Designing an antibody Fv against a Strongyloidea RmlD_sub_bind domain-containing protein

The target is an RmlD_sub_bind domain-containing protein from Strongyloidea, or possibly one domain of it: MTYFNEKGWENINARITLPLTFDLDQPRNLLSKIITYKEIFDLPVSISILPDCFRALLSLMEKRFGGTLNLVNPEPISLYEIVRVYKEIVDPSIDPKPIGTSSERGQTLLATKGNCALDTTLLESLEDIPKSMTSLRANFEKMRQM

The starting antibody Fv, numbered sequentially along each chain, is: VH: EVKLHQSGAELVNPGASVKISCKAPGYTSRVGFMEWVKQRPGHGLEWIGEINTRKLTTNYNEKFKDKATFTADTSSNTAYMQLSSLTSDDSAVYYCAKDFILYWGQGTTVTVSS VL: DIELTQSPSSMYASLGERVTITCKASQDIDLDLNWFQQKPGKSPKTLIYHTIGYQDGVPSRFSGSGSGQDYSLIISSLEFEDMGIYYCLQLLDLPYTFGGGTKLELK

Co-folded model of the target and the binder:
């Protein structure tokens, strides 16, 4: 059966969550907001590091992949951990504190959140996309050298 | 603690212009956005727009694009908002706010006389 | 534009009471919602940012929760100094927009 490929365009439905870039001069960039925060929830979630995700998306288009996938970096990471690594590599002057899941505030946040981790098995079978921490460290190192 | 210092209250005639300053002495951040907010009694709060003081790029709320003009002087760490063609509807308290509206200035009251 | 609807517009509460203020967005705002307090004649003071973070000096009795379109500010045990007007603010998309406010008064 070749019906879809012969009679239609190949479409990609890419699920992106918590998109992140490394240009602090762009409005609505998640990184620009969270590096200003004093206390930040420490719960691992899926993120989409856009340089990696766009590269993977272009590769999938060249392969004529059609279908639905989660376009997020493998291995969830918390917003607190992102900022902690940013402090370590880029700006040691900031002092973020975690809101742990065992704290009163953390329990309040957990009581209303659903599952925030997305499966990356299909994406990893098709593309060489870096894990969240690996990509963050590499990109933060680039920011430090600028 | 971040302290934003705005210029003082203004009493102005209809049709005039006013320029409000906002200074953040001693504060540095790798994020350069300054936001401007209007508050009228009984009408709540409205985002006027923002300026990236590092690149001098601006985003205006469509409602205010013909009313407000943002500038900044990076050497003095000061942002400015000019309001033009003032009417009684422009009488309000205006705030600057920094780091995506985390830190607020003390406000500047503008009164347009009738 | 993303619309934020706060409830209630005003309320009375007793010292020590648990207070819940809600903010409903016209679309999913992905936790990108701040809460701030304004006392009469004063500038606003940010309490909670991005639903999941807290400003320095905010008492532990304040907490935020929610997801998608529905968000809440909770004061676990009301104190006299907590009276004022509470606002929500979304930062997901331009133009940034505010809730209409909730006036909290002592009963």
């Amino acid at each position: 059966m070749t019906y879809f490929n012969e009679k239609g365009w190949e479409n990609i439905n890419a699920r992106i969550t918590l998109p992140l870039t490394f240009d602090l001069d762009q409005p609505r960039n998640l990184l620009s907001k969270i590096i200003t925060y004093k206390e930040i929830f420490d719960l691992p979630v899926s993120i989409s590091i856009l340089p990696d995700c766009f590269r993977a998306l272009l590769s999938l288009m060249e392969k004529r992949f059609g279908g639905t996938l989660n376009l997020v970096n493998p291995e969830p990471i918390s917003l607190y951990e992102i900022v902690r690594v940013y402090k370590e590599i880029v700006d040691p002057s900031i002092d973020p504190k975690p809101i742990g899941t065992s704290s009163e505030r953390g329990q309040t946040l957990l009581a209303t959140k659903g599952n925030c981790a997305l499966d990356t098995t299909l994406l990893e079978s098709l593309e060489d996309i870096p894990k969240s921490m690996t990509s963050l460290r590499a990109n933060f190192e680039k920011m430090r050298q600028m | 603690e971040v302290k934003l210092h705005q210029s003082g209250a203004e009493l102005v005639n209809p049709g005039a212009s006013v320029k409000i300053s906002c200074k953040a002495p001693g504060y540095t951040s790798r994020v350069g956005f300054m936001e401007w907010v209007k508050q009228r009694p009984g009408h709540g709060l409205e985002w006027i727009g923002e300026i990236n003081t590092r690149k001098l790029t601006t985003n205006y709320n469509e409602k205010f694009k013909d009313k407000a003009t943002f500038t900044a002087d990076t050497s003095s760490n000061t942002a400015y908002m000019q309001l033009s063609s003032l009417t009684s509807d422009d009488s309000a308290v205006y705030y600057c706010a920094k780091d995506f509206i985390l830190y607020w200035g003390q406000g500047t009251t503008v009164t347009v006389s009738s | 534009d993303i619309e934020l609807t706060q409830s209630p517009s005003s309320m009375y509460a007793s010292l020590g009471e648990r207070v819940t203020i809600t903010c409903k967005a016209s679309q999913d705002i992905d936790l990108d919602l701040n809460w701030f307090q304004q006392k009469p004649g004063k500038s606003p003071k940010t309490l909670i940012y991005h639903t999941i973070g807290y400003q320095d000096g905010v008492p532990s009795r304040f907490s935020g929760s929610g997801s998608g379109q529905d968000y809440s500010l909770i004061i676990s045990s009301l104190e006299f100094e907590d009276m004022g007007i509470y606002y929500c603010l979304q930062l997901l998309d331009l133009p940034y927009t505010f809730g209409g406010g909730t006036k909290l008064e002592l009963k």

None of these binders has been made or assayed, so all structures and effects on binding are computed predictions.

Step 1. Problem: What does the framework change light-chain Y49M do to the starting design? Solution: Predicted binding is about the same, and the starting design remains the current lead. Light-chain Tyr49 rests against target Tyr37 and Lys38 and hydrogen-bonds to the backbone of target Lys38 and Glu39. Methionine has no hydroxyl and keeps only the Tyr37 contact, which suggests that those hydrogen bonds add little net benefit.

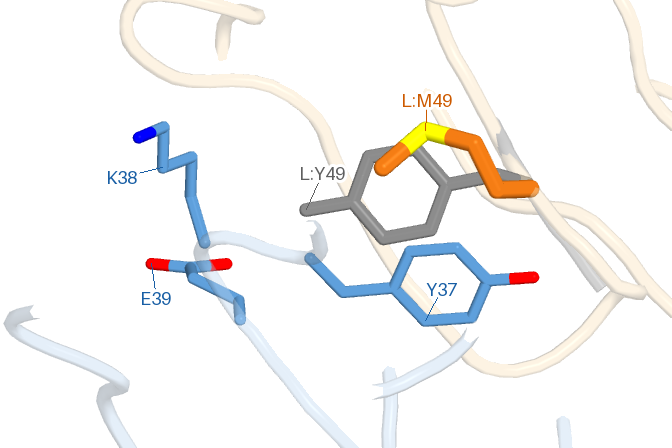
Light-chain Y49M is shown with the old side chain in gray, the new one in orange and target Tyr37, Lys38 and Glu39 in blue. Throughout, dashed lines are the polar contacts of just the one model drawn; a bond that most other predictions lack is treated as absent in the text.

Step 2. Problem: Light-chain Q55E turns an amide in CDR-L2 into an acid. How does the design fare? Solution: It is a better predicted binder and becomes the current lead. Glutamine only grazes target Lys38, whereas glutamate, similar in size but negatively charged, forms a salt bridge with it. That pairing probably drives the gain. Heavy-chain Tyr103 also picks up a hydrogen bond to the same lysine, and light-chain Leu31 and Leu94 settle against target Lys113 and Arg28, respectively.

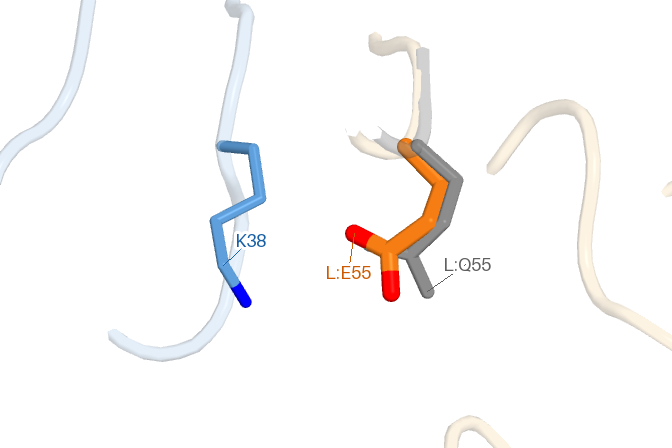
Light-chain Q55E is shown beside target Lys38.

Step 3. Problem: What follows from pairing heavy-chain Y103S, in CDR-H3, with light-chain E55P? Solution: The result is a far poorer predicted binder than the current lead. Target Lys38 loses two partners: the short serine gives up the tyrosine's hydrogen bond, and uncharged proline cannot form the salt bridge. Proline may also constrain the loop, but the cost cannot be divided between the two changes.

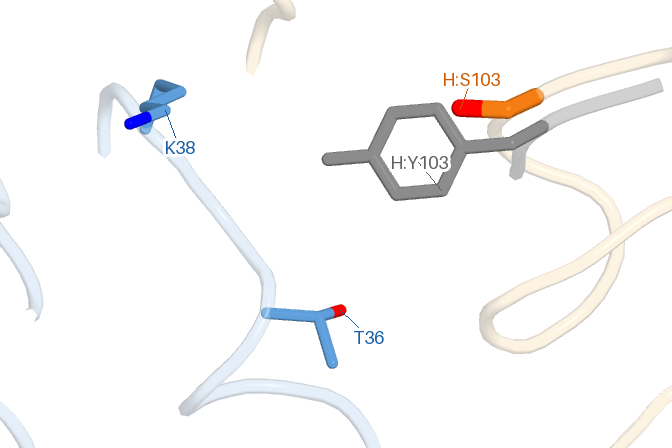
Heavy-chain Y103S appears with target Thr36 and Lys38.

Step 4. Problem: Suppose light-chain Y49R is combined with light-chain L91N, in CDR-L3. What happens? Solution: This pair makes a much poorer predicted binder and is dropped. Arginine hydrogen-bonds to target Thr36, replacing the tyrosine's bonds to the backbone of target Lys38 and Glu39, while asparagine preserves the leucine's backbone hydrogen bond to target Lys33. Nearby, light-chain Glu55 loses its salt bridge, and light-chain Ile52 loses its backbone pairing with target Phe41. These indirect losses may explain the decline, though neither change is isolated here.

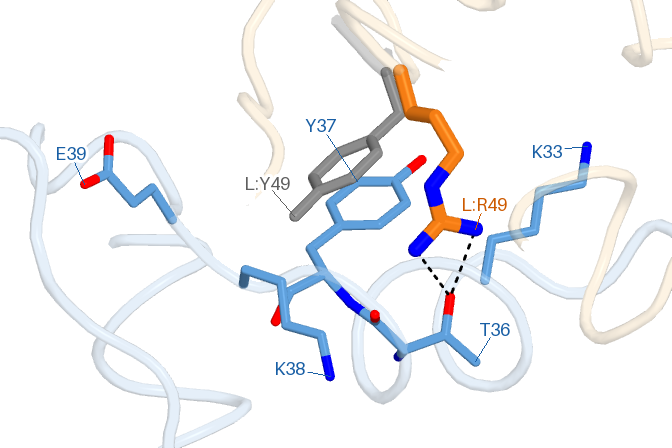
Light-chain Y49R is drawn among target Lys33, Thr36, Tyr37, Lys38 and Glu39.

Step 5. Problem: How do heavy-chain F33Y, in CDR-H1, and light-chain Y54L, in CDR-L2, act together? Solution: They give a comparable predicted binder, so the current lead stays. The new tyrosine hydrogen-bonds to the backbone of target Asp25 and still lies against target Pro27. Leucine retains a backbone hydrogen bond to target Glu39 but lacks the old ring's packing against target Ile99 and Arg105. A gain may offset a loss, or both changes may matter little.

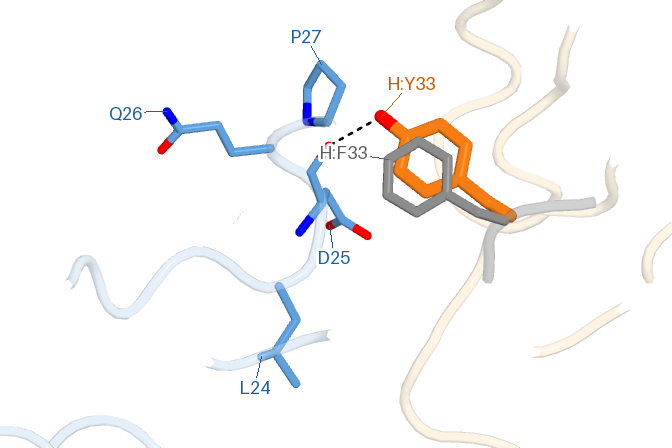
Heavy-chain F33Y is shown with target Leu24, Asp25, Gln26 and Pro27.

Step 6. Problem: Light-chain T51A trims a CDR-L2 side chain. What is the effect? Solution: The variant is a poorer predicted binder, and threonine stays. It only brushes target Leu109, and alanine makes no lasting contact, so the contacts do not really explain the result. Threonine's branched, hydroxyl-bearing side chain may help shape the loop.

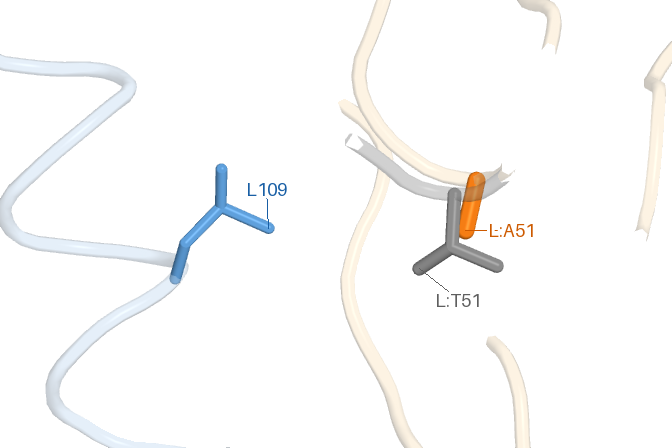
Light-chain T51A appears with target Leu109.

Step 7. Problem: What does light-chain L91N do on its own? Solution: It yields a poorer predicted binder than the current lead. The backbone hydrogen bond to target Lys33 survives, while light-chain Leu31 loses contact with target Lys113 and light-chain Ile52 gains contact with target Ile40. A polar amide may support the surrounding loops less well than leucine does. The decline is smaller than in step 4, suggesting that Y49R adds to the cost in that pairing.

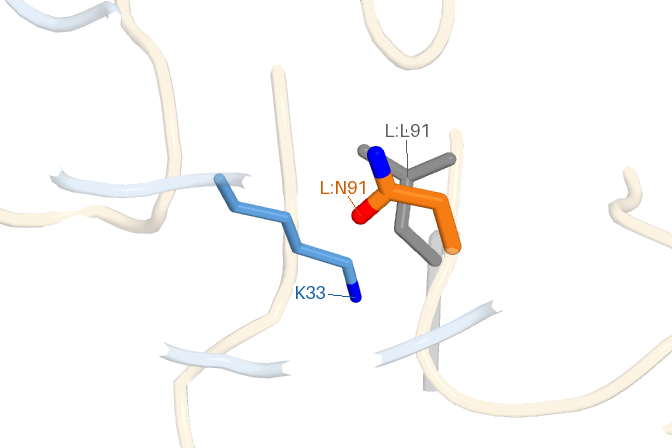
Light-chain L91N is drawn beside target Lys33.

Step 8. Problem: Heavy-chain R54L, in CDR-H2, and light-chain D93L, in CDR-L3, replace two charged residues with leucine. How does the variant compare? Solution: It is a poorer predicted binder and is set aside. Two salt bridges disappear, one from heavy-chain Arg54 to target Asp25 and one from light-chain Asp93 to target Arg28. Neither leucine packs firmly in return. This charged target loop seems to prefer complementary charges, although the separate worth of each bridge is unknown.

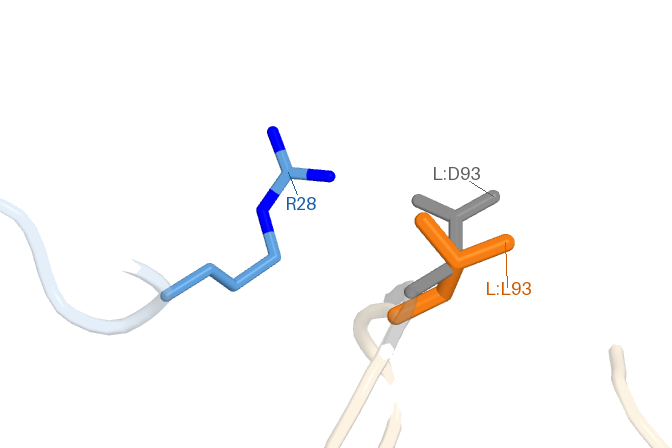
Light-chain D93L is shown with target Arg28.

Step 9. Problem: Where does light-chain E55N leave the design? Solution: A far poorer predicted binder results, so glutamate is kept. Asparagine is shorter and neutral, and the salt bridge to target Lys38 dwindles to a glancing contact. Heavy-chain Asn52 also loses a hydrogen bond to the backbone of target Asp25. Together with step 2, this suggests that charge and reach at light-chain position 55 both matter in the current lead.

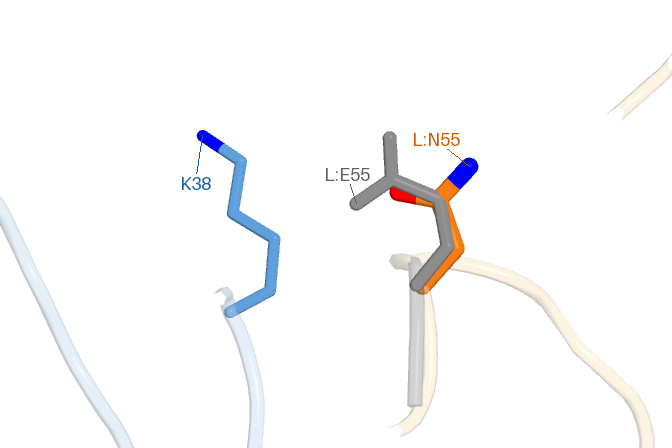
Light-chain E55N appears with target Lys38.

Step 10. Problem: Light-chain L92G removes a CDR-L3 side chain altogether. What comes of it? Solution: Predicted binding hardly moves, and the change is not carried forward. Leucine only skims target Arg28 and Lys33, so there is probably little packing to lose. Glycine makes a backbone hydrogen bond to target Arg28, with no evident net benefit.

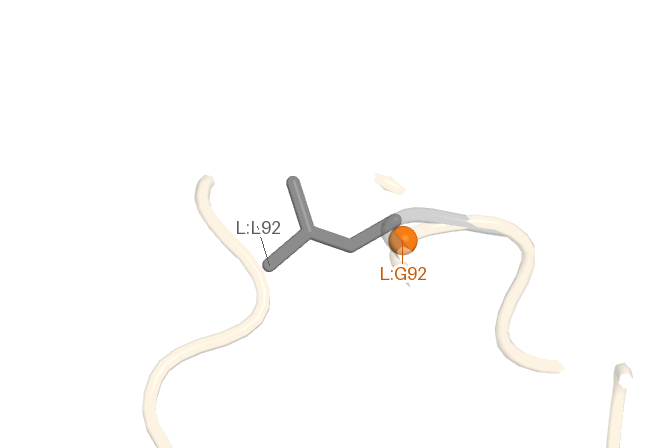
Light-chain L92G is shown with no target residue near enough to be drawn.

Step 11. Problem: What is the joint effect of heavy-chain D99S, in CDR-H3, and light-chain Y49R and Y54R? Solution: Together they make a better predicted binder, which becomes the current lead. Heavy-chain Ser99 touches target Thr36 as aspartate does, but without a charge that could be costly to bury. Light-chain Arg49 hydrogen-bonds to both the side chain and backbone of that threonine and lies against target Tyr37. Light-chain Arg54 keeps a backbone hydrogen bond to target Glu39, yet brings a positive charge close to target Arg105.

There are losses too, including the hydrogen bonds from heavy-chain Tyr103 to target Lys38 and from light-chain Ile52 to target Phe41. The contacts therefore explain the gain only partly, and no single change can claim it. Y49R makes the same contacts in step 4 with the opposite outcome, so the accompanying changes appear to matter.

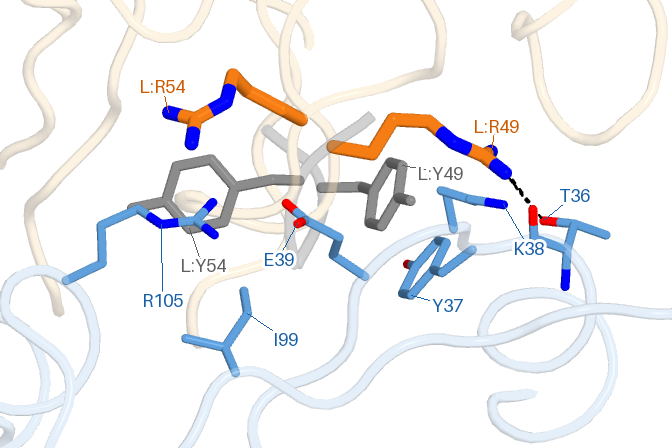
Light-chain Y54R and Y49R are drawn with target Thr36, Tyr37, Lys38, Glu39, Ile99 and Arg105.

Step 12. Problem: How does the current lead respond to light-chain I52L, in CDR-L2, with light-chain P95T, in CDR-L3? Solution: The variant is a better predicted binder and takes over as the current lead. Leucine keeps the hydrophobic contacts with target Phe41 and Leu109 and the backbone hydrogen bond to target Arg105, while letting go of target Ile99. Neither proline nor threonine at light-chain position 95 holds a contact with the target. Elsewhere, target Arg28 gains a salt bridge with heavy-chain Glu50 and a hydrogen bond with the backbone of light-chain Asp93, and light-chain Ser67 bonds to target Thr112. Removing proline may let CDR-L3 settle differently, but either change could be responsible.

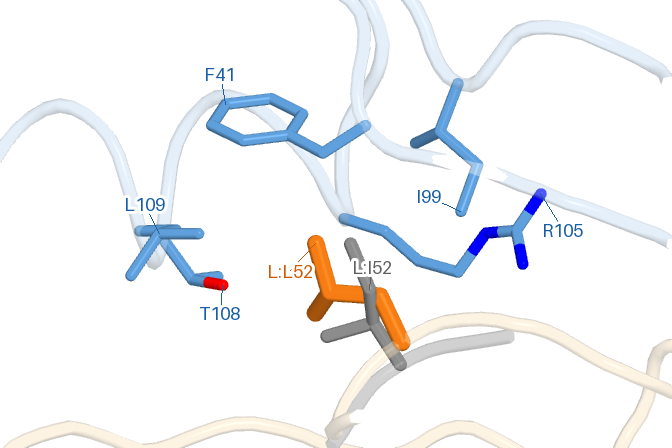
Light-chain I52L is shown among target Phe41, Ile99, Arg105, Thr108 and Leu109.

Step 13. Problem: Light-chain E55Q restores the starting residue. What does that do now? Solution: The two designs are about equal as predicted binders, and the current lead keeps glutamate. By this stage light-chain Glu55 has no salt bridge and merely brushes target Tyr37 and Lys38. Glutamine also brushes that lysine, and although light-chain Leu52 loses its packing against target Phe41, little cost shows. The charge seems valuable only while the geometry lets it pair.

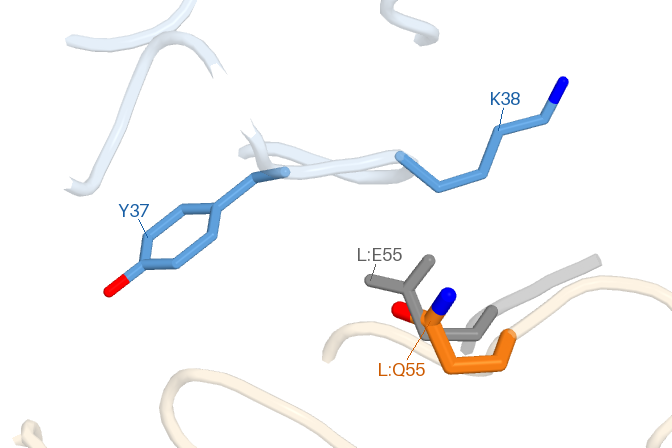
Light-chain E55Q appears with target Tyr37 and Lys38.

Step 14. Problem: What happens with light-chain G53S, in CDR-L2, and light-chain Y96I, in CDR-L3? Solution: They produce a far poorer predicted binder, and neither is kept. Serine adds a hydrogen bond to target Glu39, which glycine scarcely reaches. Isoleucine still touches target Arg28 but cannot supply the tyrosine's hydrogen bond to it. In addition, light-chain Arg49 loses a hydrogen bond to target Thr36, and heavy-chain Phe100 parts from target Lys33. The missing tyrosine, crowding where glycine sat, or both could be the cause.

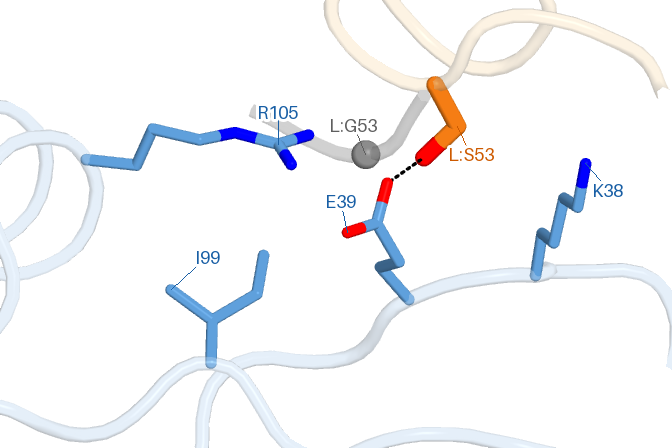
Light-chain G53S is drawn with target Lys38, Glu39, Ile99 and Arg105.

Step 15. Problem: Light-chain L91I swaps leucine for its isomer. How does the design fare? Solution: It is a much poorer predicted binder, so the current lead stands. The backbone hydrogen bond to target Lys33 persists, but light-chain Arg49 loses a hydrogen bond to target Thr36 and its packing against target Thr36 and Tyr37. Isoleucine branches closer to the backbone and may displace its neighbors. Since asparagine also does worse here, the position seems to need leucine's shape, and hydrophobicity alone is not enough.

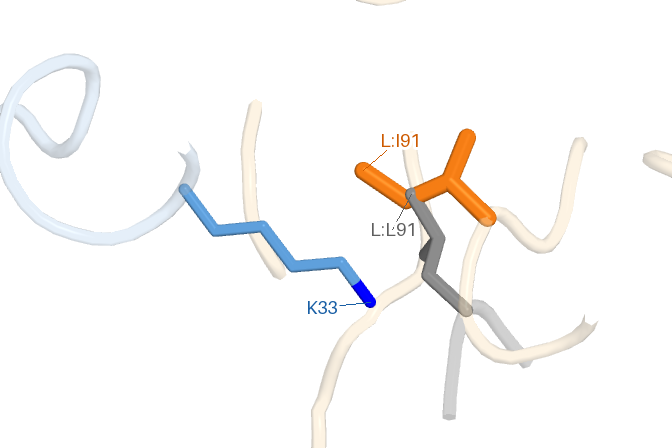
Light-chain L91I is shown beside target Lys33.

The best design overall comes from step 12 and is a far better predicted binder than the start, with a confidently modelled interface. It carries heavy-chain D99S and light-chain Y49R, I52L, Y54R, Q55E and P95T.

Its sequence is: VH: EVKLHQSGAELVNPGASVKISCKAPGYTSRVGFMEWVKQRPGHGLEWIGEINTRKLTTNYNEKFKDKATFTADTSSNTAYMQLSSLTSDDSAVYYCAKSFILYWGQGTTVTVSS VL: DIELTQSPSSMYASLGERVTITCKASQDIDLDLNWFQQKPGKSPKTLIRHTLGREDGVPSRFSGSGSGQDYSLIISSLEFEDMGIYYCLQLLDLTYTFGGGTKLELK

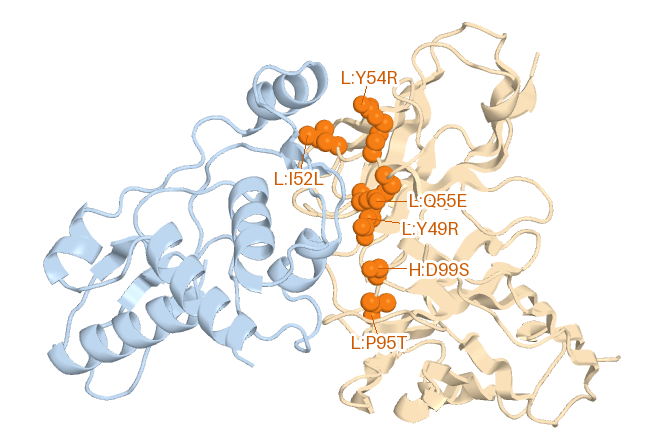
The whole final complex is shown with the target in pale blue, the binder in pale orange and the side chains that differ from the start as orange spheres.

What does this target want from a binder? Along the target loop from Leu24 to Arg28, the predictions favor complementary charges supported by aromatic rings. Heavy-chain Arg54 pairs with target Asp25, heavy-chain Phe33 covers target Pro27, and heavy-chain Glu50 and light-chain Tyr96 hold target Arg28 with help from the CDR-L3 backbone. Acids also meet the target's lysines: light-chain Asp32, Asp56 and Asp30 pair with target Lys33, Lys38 and Lys113, respectively. Glutamate at light-chain position 55 appears to help only when it can form a salt bridge with target Lys38.

Around target Ser32 to Tyr37, the favored design packs with heavy-chain Phe100 and offers a long hydrogen-bond donor in light-chain Arg49, which is favored in the company of heavy-chain Ser99 and light-chain Arg54. A hydrophobic side chain at light-chain position 52 suits target Phe41 and Leu109.

The predictions also favor keeping light-chain Leu91 and Thr51, whose side chains may support the binding loops. They weigh against replacing heavy-chain Arg54 and light-chain Asp93 together with leucines, and against combining light-chain G53S with Y96I. Nor do they reward every new contact: a salt bridge from heavy-chain Lys55 to target Asp25 appears in several far poorer predicted binders, so each gain has to be weighed against what is lost elsewhere.